Q: The target is an Fe2OG dioxygenase domain-containing protein from Pentapetalae.

Target sequence: MKRKKILTEVQPGIGGEVVPHQDNSFLYTEPTTCTGLWLALEDATIINGCIWAIPGSQKNGLVRRMVRGEGGVSFDRPSPTYNQNDFVPIEVKAGSLVVIHGDLIHQSFENQSSKSRHAYSLHVVDTDGCKWAPDNW

Starting minibinder: MRKRKYFATVEIIGSDDDDDEDIERARKLAKIASRKLKELLDEDDFDDLLERLKKKINKKDVFIFHIDLDD

This is the structural model for those sequences.
Amino acid sequence: MKRKKILTEVQPGIGGEVVPHQDNSFLYTEPTTCTGLWLALEDATIINGCIWAIPGSQKNGLVRRMVRGEGGVSFDRPSPTYNQNDFVPIEVKAGSLVVIHGDLIHQSFENQSSKSRHAYSLHVVDTDGCKWAPDNW
Amino acid sequence: MRKRKYFATVEIIGSDDDDDEDIERARKLAKIASRKLKELLDEDDFDDLLERLKKKINKKDVFIFHIDLDD
């Protein structure tokens, strides 16, 4: 059986803060399988909105899911409070491919520089050995 | 052999929606990135690498390696 690929390319939105999250919350399988591939198209720095992550947070598993319900999409529970002092920056040069566990808690801040910061991200989810949730957004 | 879905996003984190040159630059870079990652993902060696990385990232936060973005 051939490997299935679904590639969704969306128009980028306005650059801004991405709140702390886990990728498995949005691309949920049972068991969880999401792997993030984040490619820096330019140097990513603290000033221009690099990724920040809580070291080891992936070991605590998935906290919540974004689910589709009758009224639209929502999280199945409120966000935990995260201590910002627990986040460490991941500064990388252009061309760096950052591979992120689907349960890693990570965020990015607003770009404070005078230039755009571009990135290409790819989220990889298994389709065998696991079950895609029918109520994913 | 693992079967997978891929979800791609182009991120532009800028300060001005009216900067057409920045958006066009982002589109050009995204085309290069998409092509290079597609080539990488189609290699049998990368599937094996991804499986090994999945096991290792249960113990580490991230892995970082380099992709040549020159055309």

All structures and binding outcomes here are computed, not measured.

If the starting design acquires R2H and E11V, which way does binding move?

A: Sharply downward, most likely. Binder Arg2 forms a salt bridge with target Asp126, while Glu11, in the first strand, pairs with target Arg117 and hydrogen-bonds to Trp38. Valine can make neither of those polar contacts, but the variant has no reliable modelled placement, so the cause is uncertain.

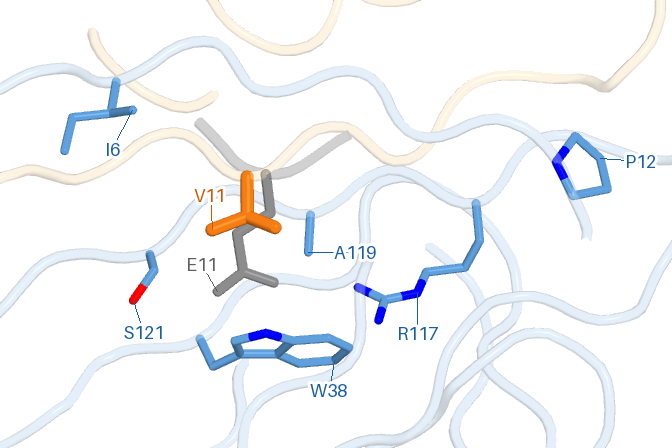
E11V near target Trp38 and Arg117, with the old side chain gray, the new one orange and target residues blue. These views use one predicted model apiece and draw its polar contacts as dashes; the text goes by what most predictions agree on, which may be fewer bonds.

Q: Should I expect V62R and I67L to leave binding intact or change it?

A: Change it, much for the worse, by prediction. In the loops flanking the binder's second strand, Val62 touches target Ile90 and Val98, and Ile67 touches Leu39 and Leu97. Arginine may suit that greasy surface poorly, though no dependable complex emerges to show it.

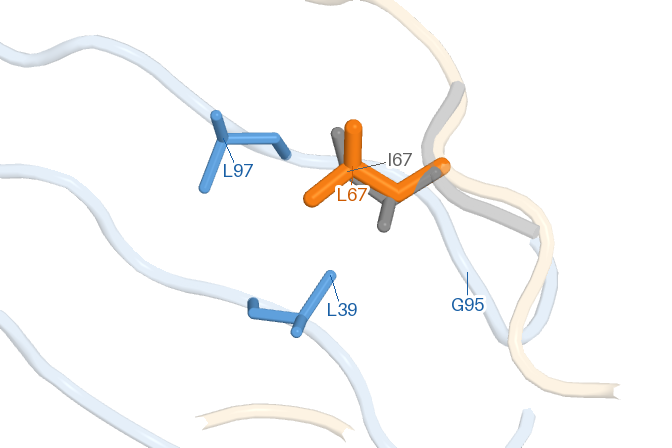
I67L beside target Leu39, Gly95 and Leu97.

Q: How does the K3E, H66D candidate rank against the starting design?

A: Below it in predicted binding. Binder Glu3 keeps the backbone bonds of Lys3 but brings negative charge beside target Asp128, a possible cost. In the second strand, Asp66 trades histidine's contact with target Gly95 for a hydrogen bond to Ser96.

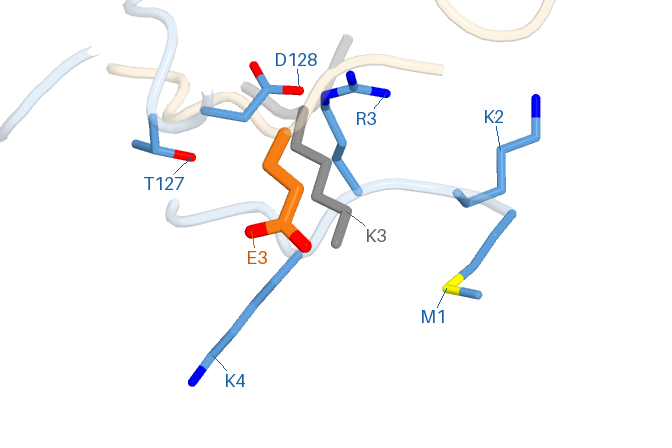
K3E near target Arg3, Thr127 and Asp128.

Q: I'm deciding whether to order the I12Q, A33P candidate. Does it bind better or worse?

A: Worse, the predictions say. Binder Gln12 stays against target His118 and bonds to Ser116, but loses a backbone bond to Gly15. Position 33 moves from target Tyr120 to Leu39 and Leu41, and proline may distort the first helix there.

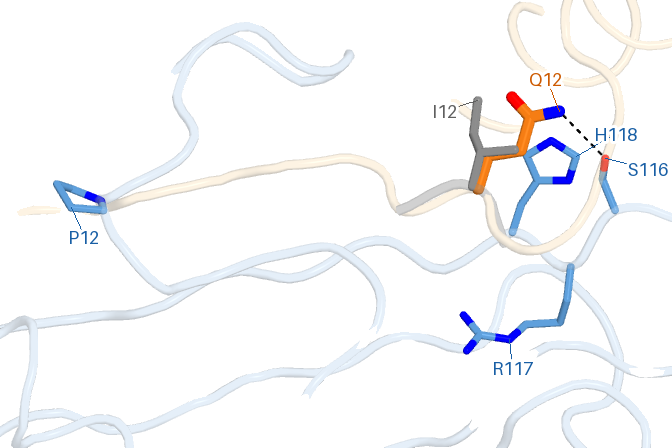
I12Q beside target Ser116 and His118.

Q: Suppose the binder takes on S15G and F63L. Where does binding go?

A: Strongly upward, most likely, making this the best design so far. Second-strand Leu63 keeps its backbone bond to target Val99 and now also nestles against it. Loop residue Gly15 grazes target Ser114 through Ser116, where serine had no steady contact. The binder shifts, bringing its Asp22 to target His118 and its Ala30 to Tyr120. Glycine's flexibility or leucine's fit could be responsible.

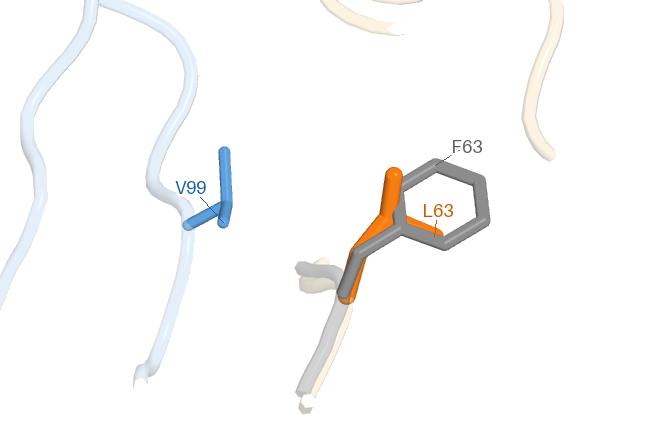
F63L beside target Val99.

Q: With those carried forward, do G14P and K60T preserve binding or alter it?

A: They are predicted to weaken it greatly. Binder Thr60 gains a backbone bond to target Gln58, and Pro14, like glycine, only brushes Asn111 and Ser116. The binder shifts, however, and its Asp22 loses bonds to Ser116 and His118. Proline may constrain this loop too much.

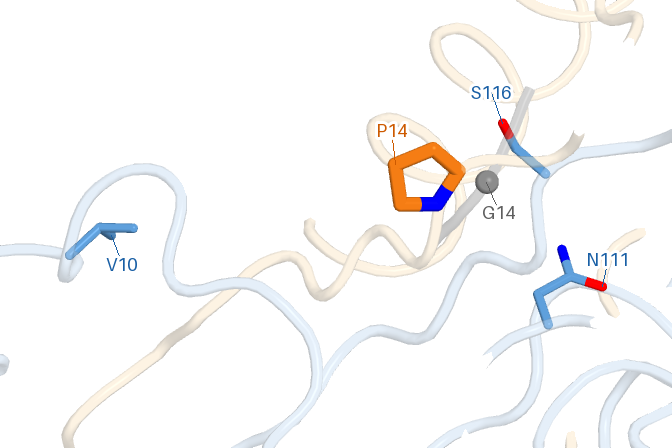
G14P near target Asn111 and Ser116.

Q: Where does a candidate with T9H and K54Y stand against the best design so far?

A: Lower, in the predictions. Binder His9 retains strand pairing with target Ser121. In the second helix, Tyr54 finds hydrogen bonds to target Asn24, Cys34 and Gly102, but gives up lysine's salt bridge to Asp126, which may matter more.

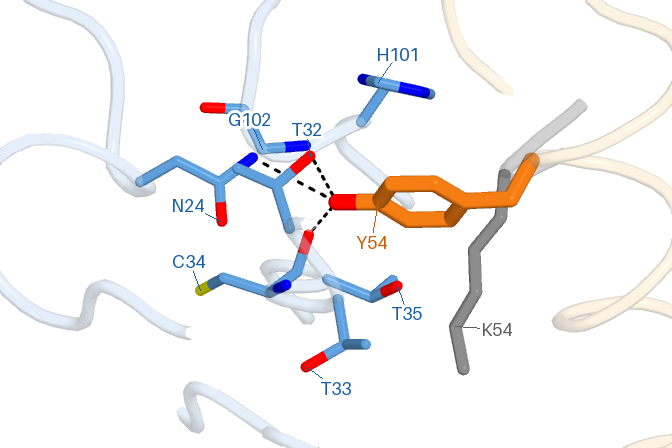
K54Y among target Asn24, Cys34, His101 and Gly102.

Q: Would a Y6L, V10L candidate bind more or less tightly?

A: More tightly, by prediction, and it becomes the best design so far. In the first strand, Leu6 covers target Leu122 and Val124 as tyrosine did, while Leu10 swaps valine's contact with Tyr120 for glancing ones with Leu41 and Ala119. Leucine suits nonpolar neighbors, but these contacts don't clearly explain the gain.

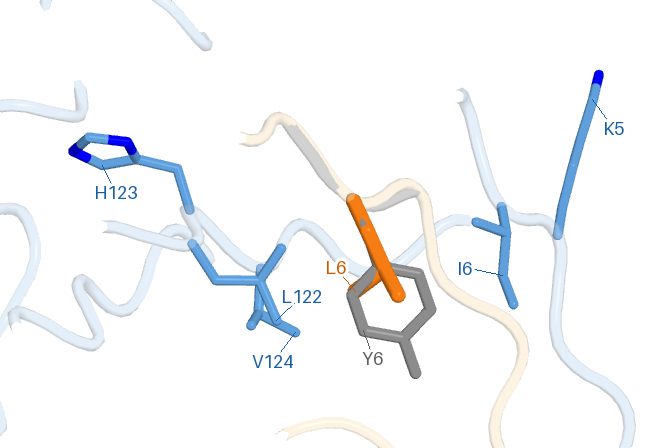
Y6L beside target Leu122 and Val124.

Q: If that new design acquires T9H and I13R, which way does binding move?

A: Probably nowhere, so neither is kept. Both first-strand positions retain their backbone pairing. Binder Arg13 adds hydrogen bonds to target Gly16, Ser108 and Phe109, but sits near the like-charged Arg117, and binder Glu11 loses its bond to Trp38. Gains and costs may cancel.

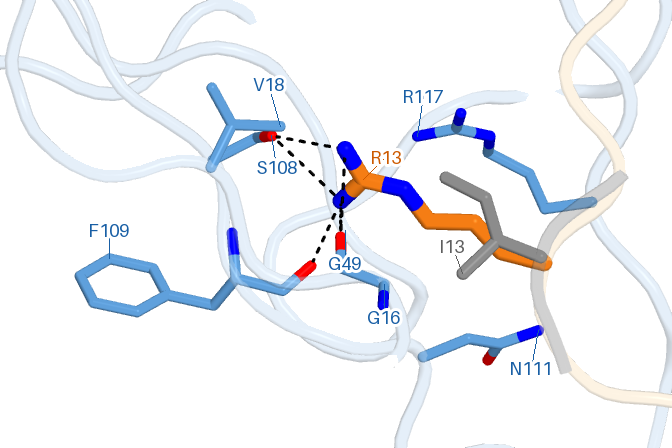
I13R among target Gly16, Ser108, Phe109 and Arg117.

Q: Should I expect binding to change with L50Y and K59P?

A: Yes, expect a large drop. In the second helix, Tyr50 presses against target Thr35, which leucine only skimmed. Pro59 lightly meets target Pro55 and Gly56, where lysine had no lasting contact. Binder Leu6 loses target Leu122, so added bulk or a stiffer loop may disturb the fit.

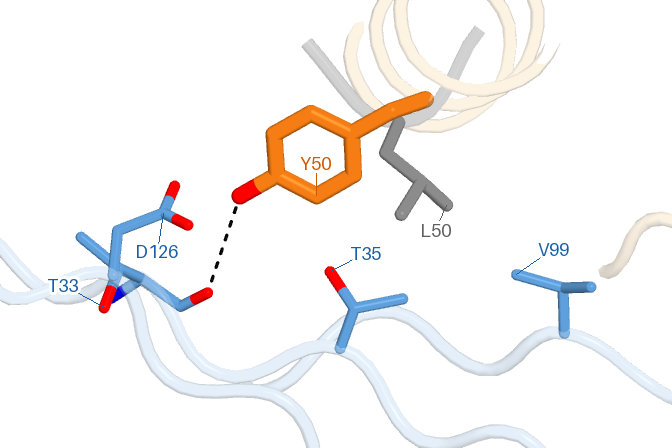
L50Y near target Thr35 and Val99.

Q: How should I rank I13R together with K54Y?

A: Below the best design so far in modelled binding. Binder Arg13 again bonds to target Ser108 and Phe109, while Tyr54 rests on His101 without the Asp126 salt bridge. Since T9H and I13R are neutral together, yet each fares worse alongside K54Y, losing the lysine is the likely cause.

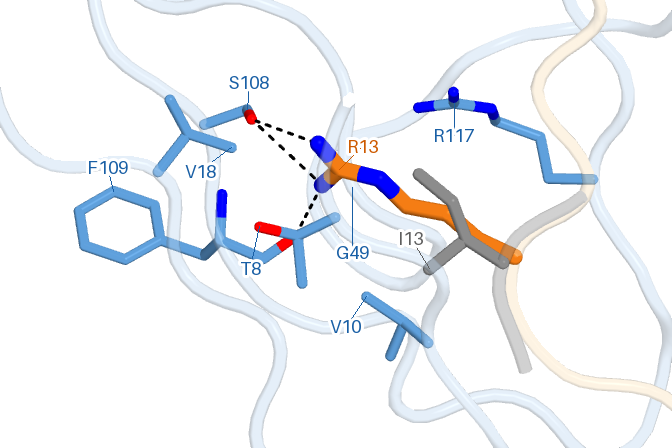
I13R near target Ser108, Phe109 and Arg117.

Q: Is an F7Y, A26V candidate a stronger or weaker binder?

A: Much weaker, as computed. Binder Tyr7 keeps phenylalanine's contacts with target Leu27, Val125 and Trp132, and first-helix Val26 still meets His118, but binder Asp22 loses its bond to that histidine. Valine may crowd the helix, or the hydroxyl may sit poorly among nonpolar residues.

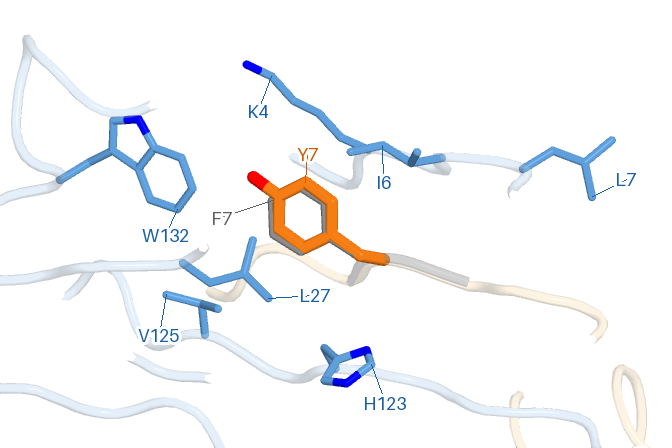
F7Y among target Leu27, Val125 and Trp132.

Q: What happens to binding if G15A and A33L go in?

A: It most likely falls steeply. Binder Ala15 loses glycine's light contact with the target loop around Ser116. Leu33 reaches target Leu39 as well as Tyr120, but binder Asp22 loses its bonds to Ser116 and His118. Either larger side chain could unsettle the first helix.

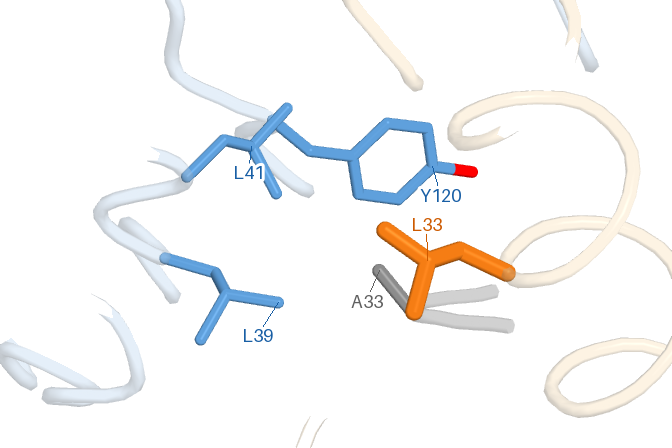
A33L beside target Leu39 and Tyr120.

Q: Do A30V and D44L leave binding as it is?

A: No, they are predicted to make it far worse. Binder Val30 touches target Tyr120 as alanine did, but nearby Ala33 loses that contact, suggesting crowding. Position 44, in the second helix, has no steady target partner before or after, so any effect there is probably indirect.

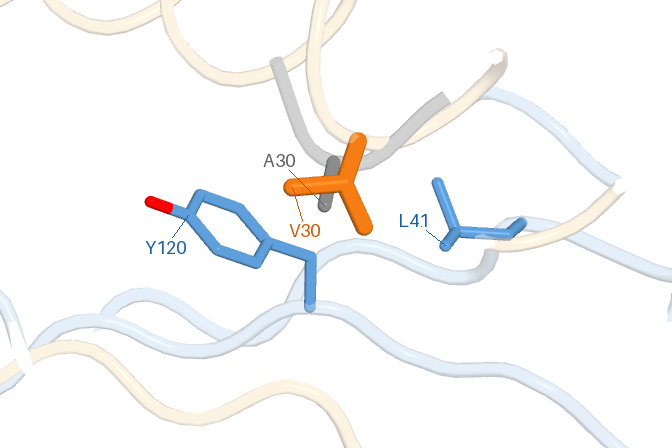
A30V near target Leu41 and Tyr120.

Q: Where does the A8R, L37F candidate rank?

A: Far below the best design so far, by prediction. Binder Arg8 extends beyond target Tyr120 to Glu9 and Leu122. First-helix Phe37 adds target Leu37 and Leu39 to leucine's partners, Leu97, Tyr120 and Leu122. Binder Ser34 loses its hydrogen bond to Tyr120, hinting that this region is overfilled.

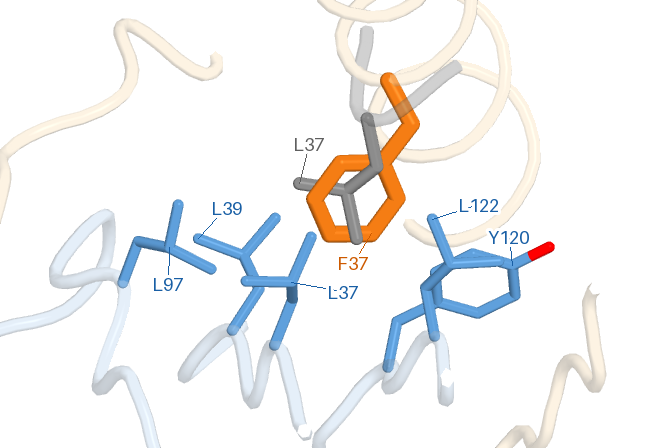
L37F among target Leu39, Leu97, Tyr120 and Leu122.

Q: If I order F7Y with E11H, do I get better or worse binding?

A: Much worse, the predictions suggest. Binder Tyr7 loses target Trp132 here. His11 bonds to target Ser121 but forfeits glutamate's links to Arg117 and Trp38. Both mutations are plausible culprits.

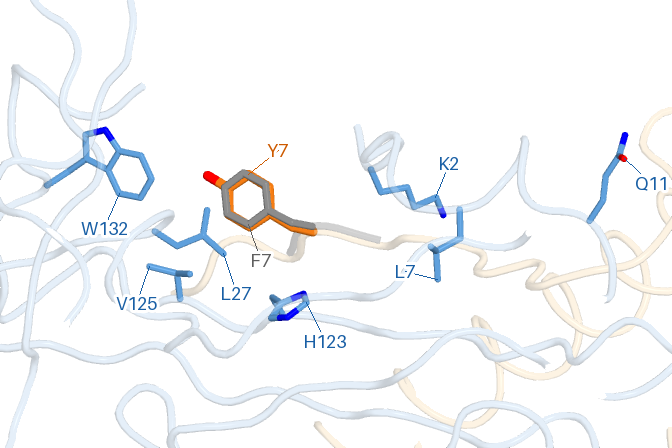
F7Y near target Leu27, Val125 and Trp132.

Q: And which way does binding move with L6K and L50F?

A: A long way down, most likely. Binder Lys6 keeps target Leu122 but loses Val124, putting a charge on a nonpolar patch. Phe50 now leans on target Thr35 and Val124, perhaps displacing its neighbors, since binder Phe7 loses target Val125.

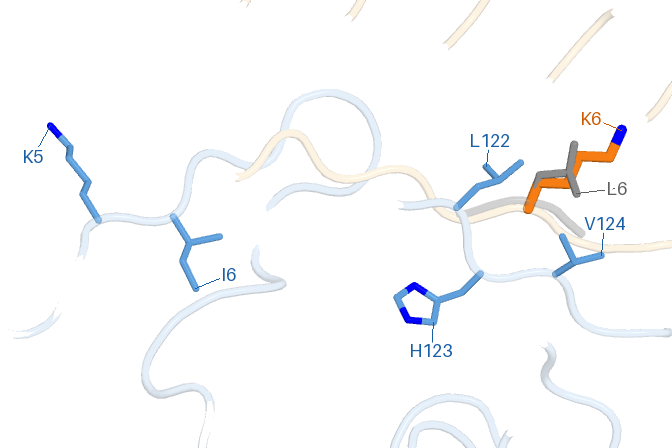
L6K beside target Leu122 and Val124.

Q: Which design is best overall?

A: The one carrying Y6L, V10L, S15G and F63L, predicted to bind far better than the start.

Final sequence: MRKRKLFATLEIIGGDDDDDEDIERARKLAKIASRKLKELLDEDDFDDLLERLKKKINKKDVLIFHIDLDD

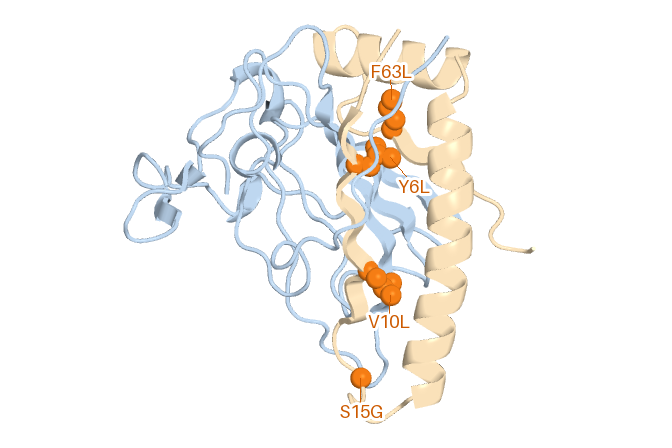
The final complex, with the target pale blue, the binder pale orange and the changed side chains as orange spheres.

Q: What does this target want from a binder?

A: The predictions favor two strands that pair backbone to backbone with it, the first along target Arg117 to Val125 and the second along Leu97 to Val99. They favor nonpolar side chains there: binder Leu6 on target Leu122 and Val124, Phe7 by Trp132, and Leu63 and Phe65 on Val99, with Leu10 also retained.

On the binder's first helix, they favor alanines at 26, 30 and 33 against target His118 and Tyr120, with leucine at 37 and flexible glycines in the preceding loop at 14 and 15. The preferred polar anchors are binder Glu11 with target Arg117 and Trp38, Asp22 with Ser116 and His118, and Lys54 with Asp126.

They disfavor candidates with charge at binder positions 6 or 62, tyrosine at 7 or 54, aromatic rings at 37 or 50, bulk in place of those alanines, or proline at 14, 33 or 59. Because the mutations come in pairs, each single-position preference remains an inference.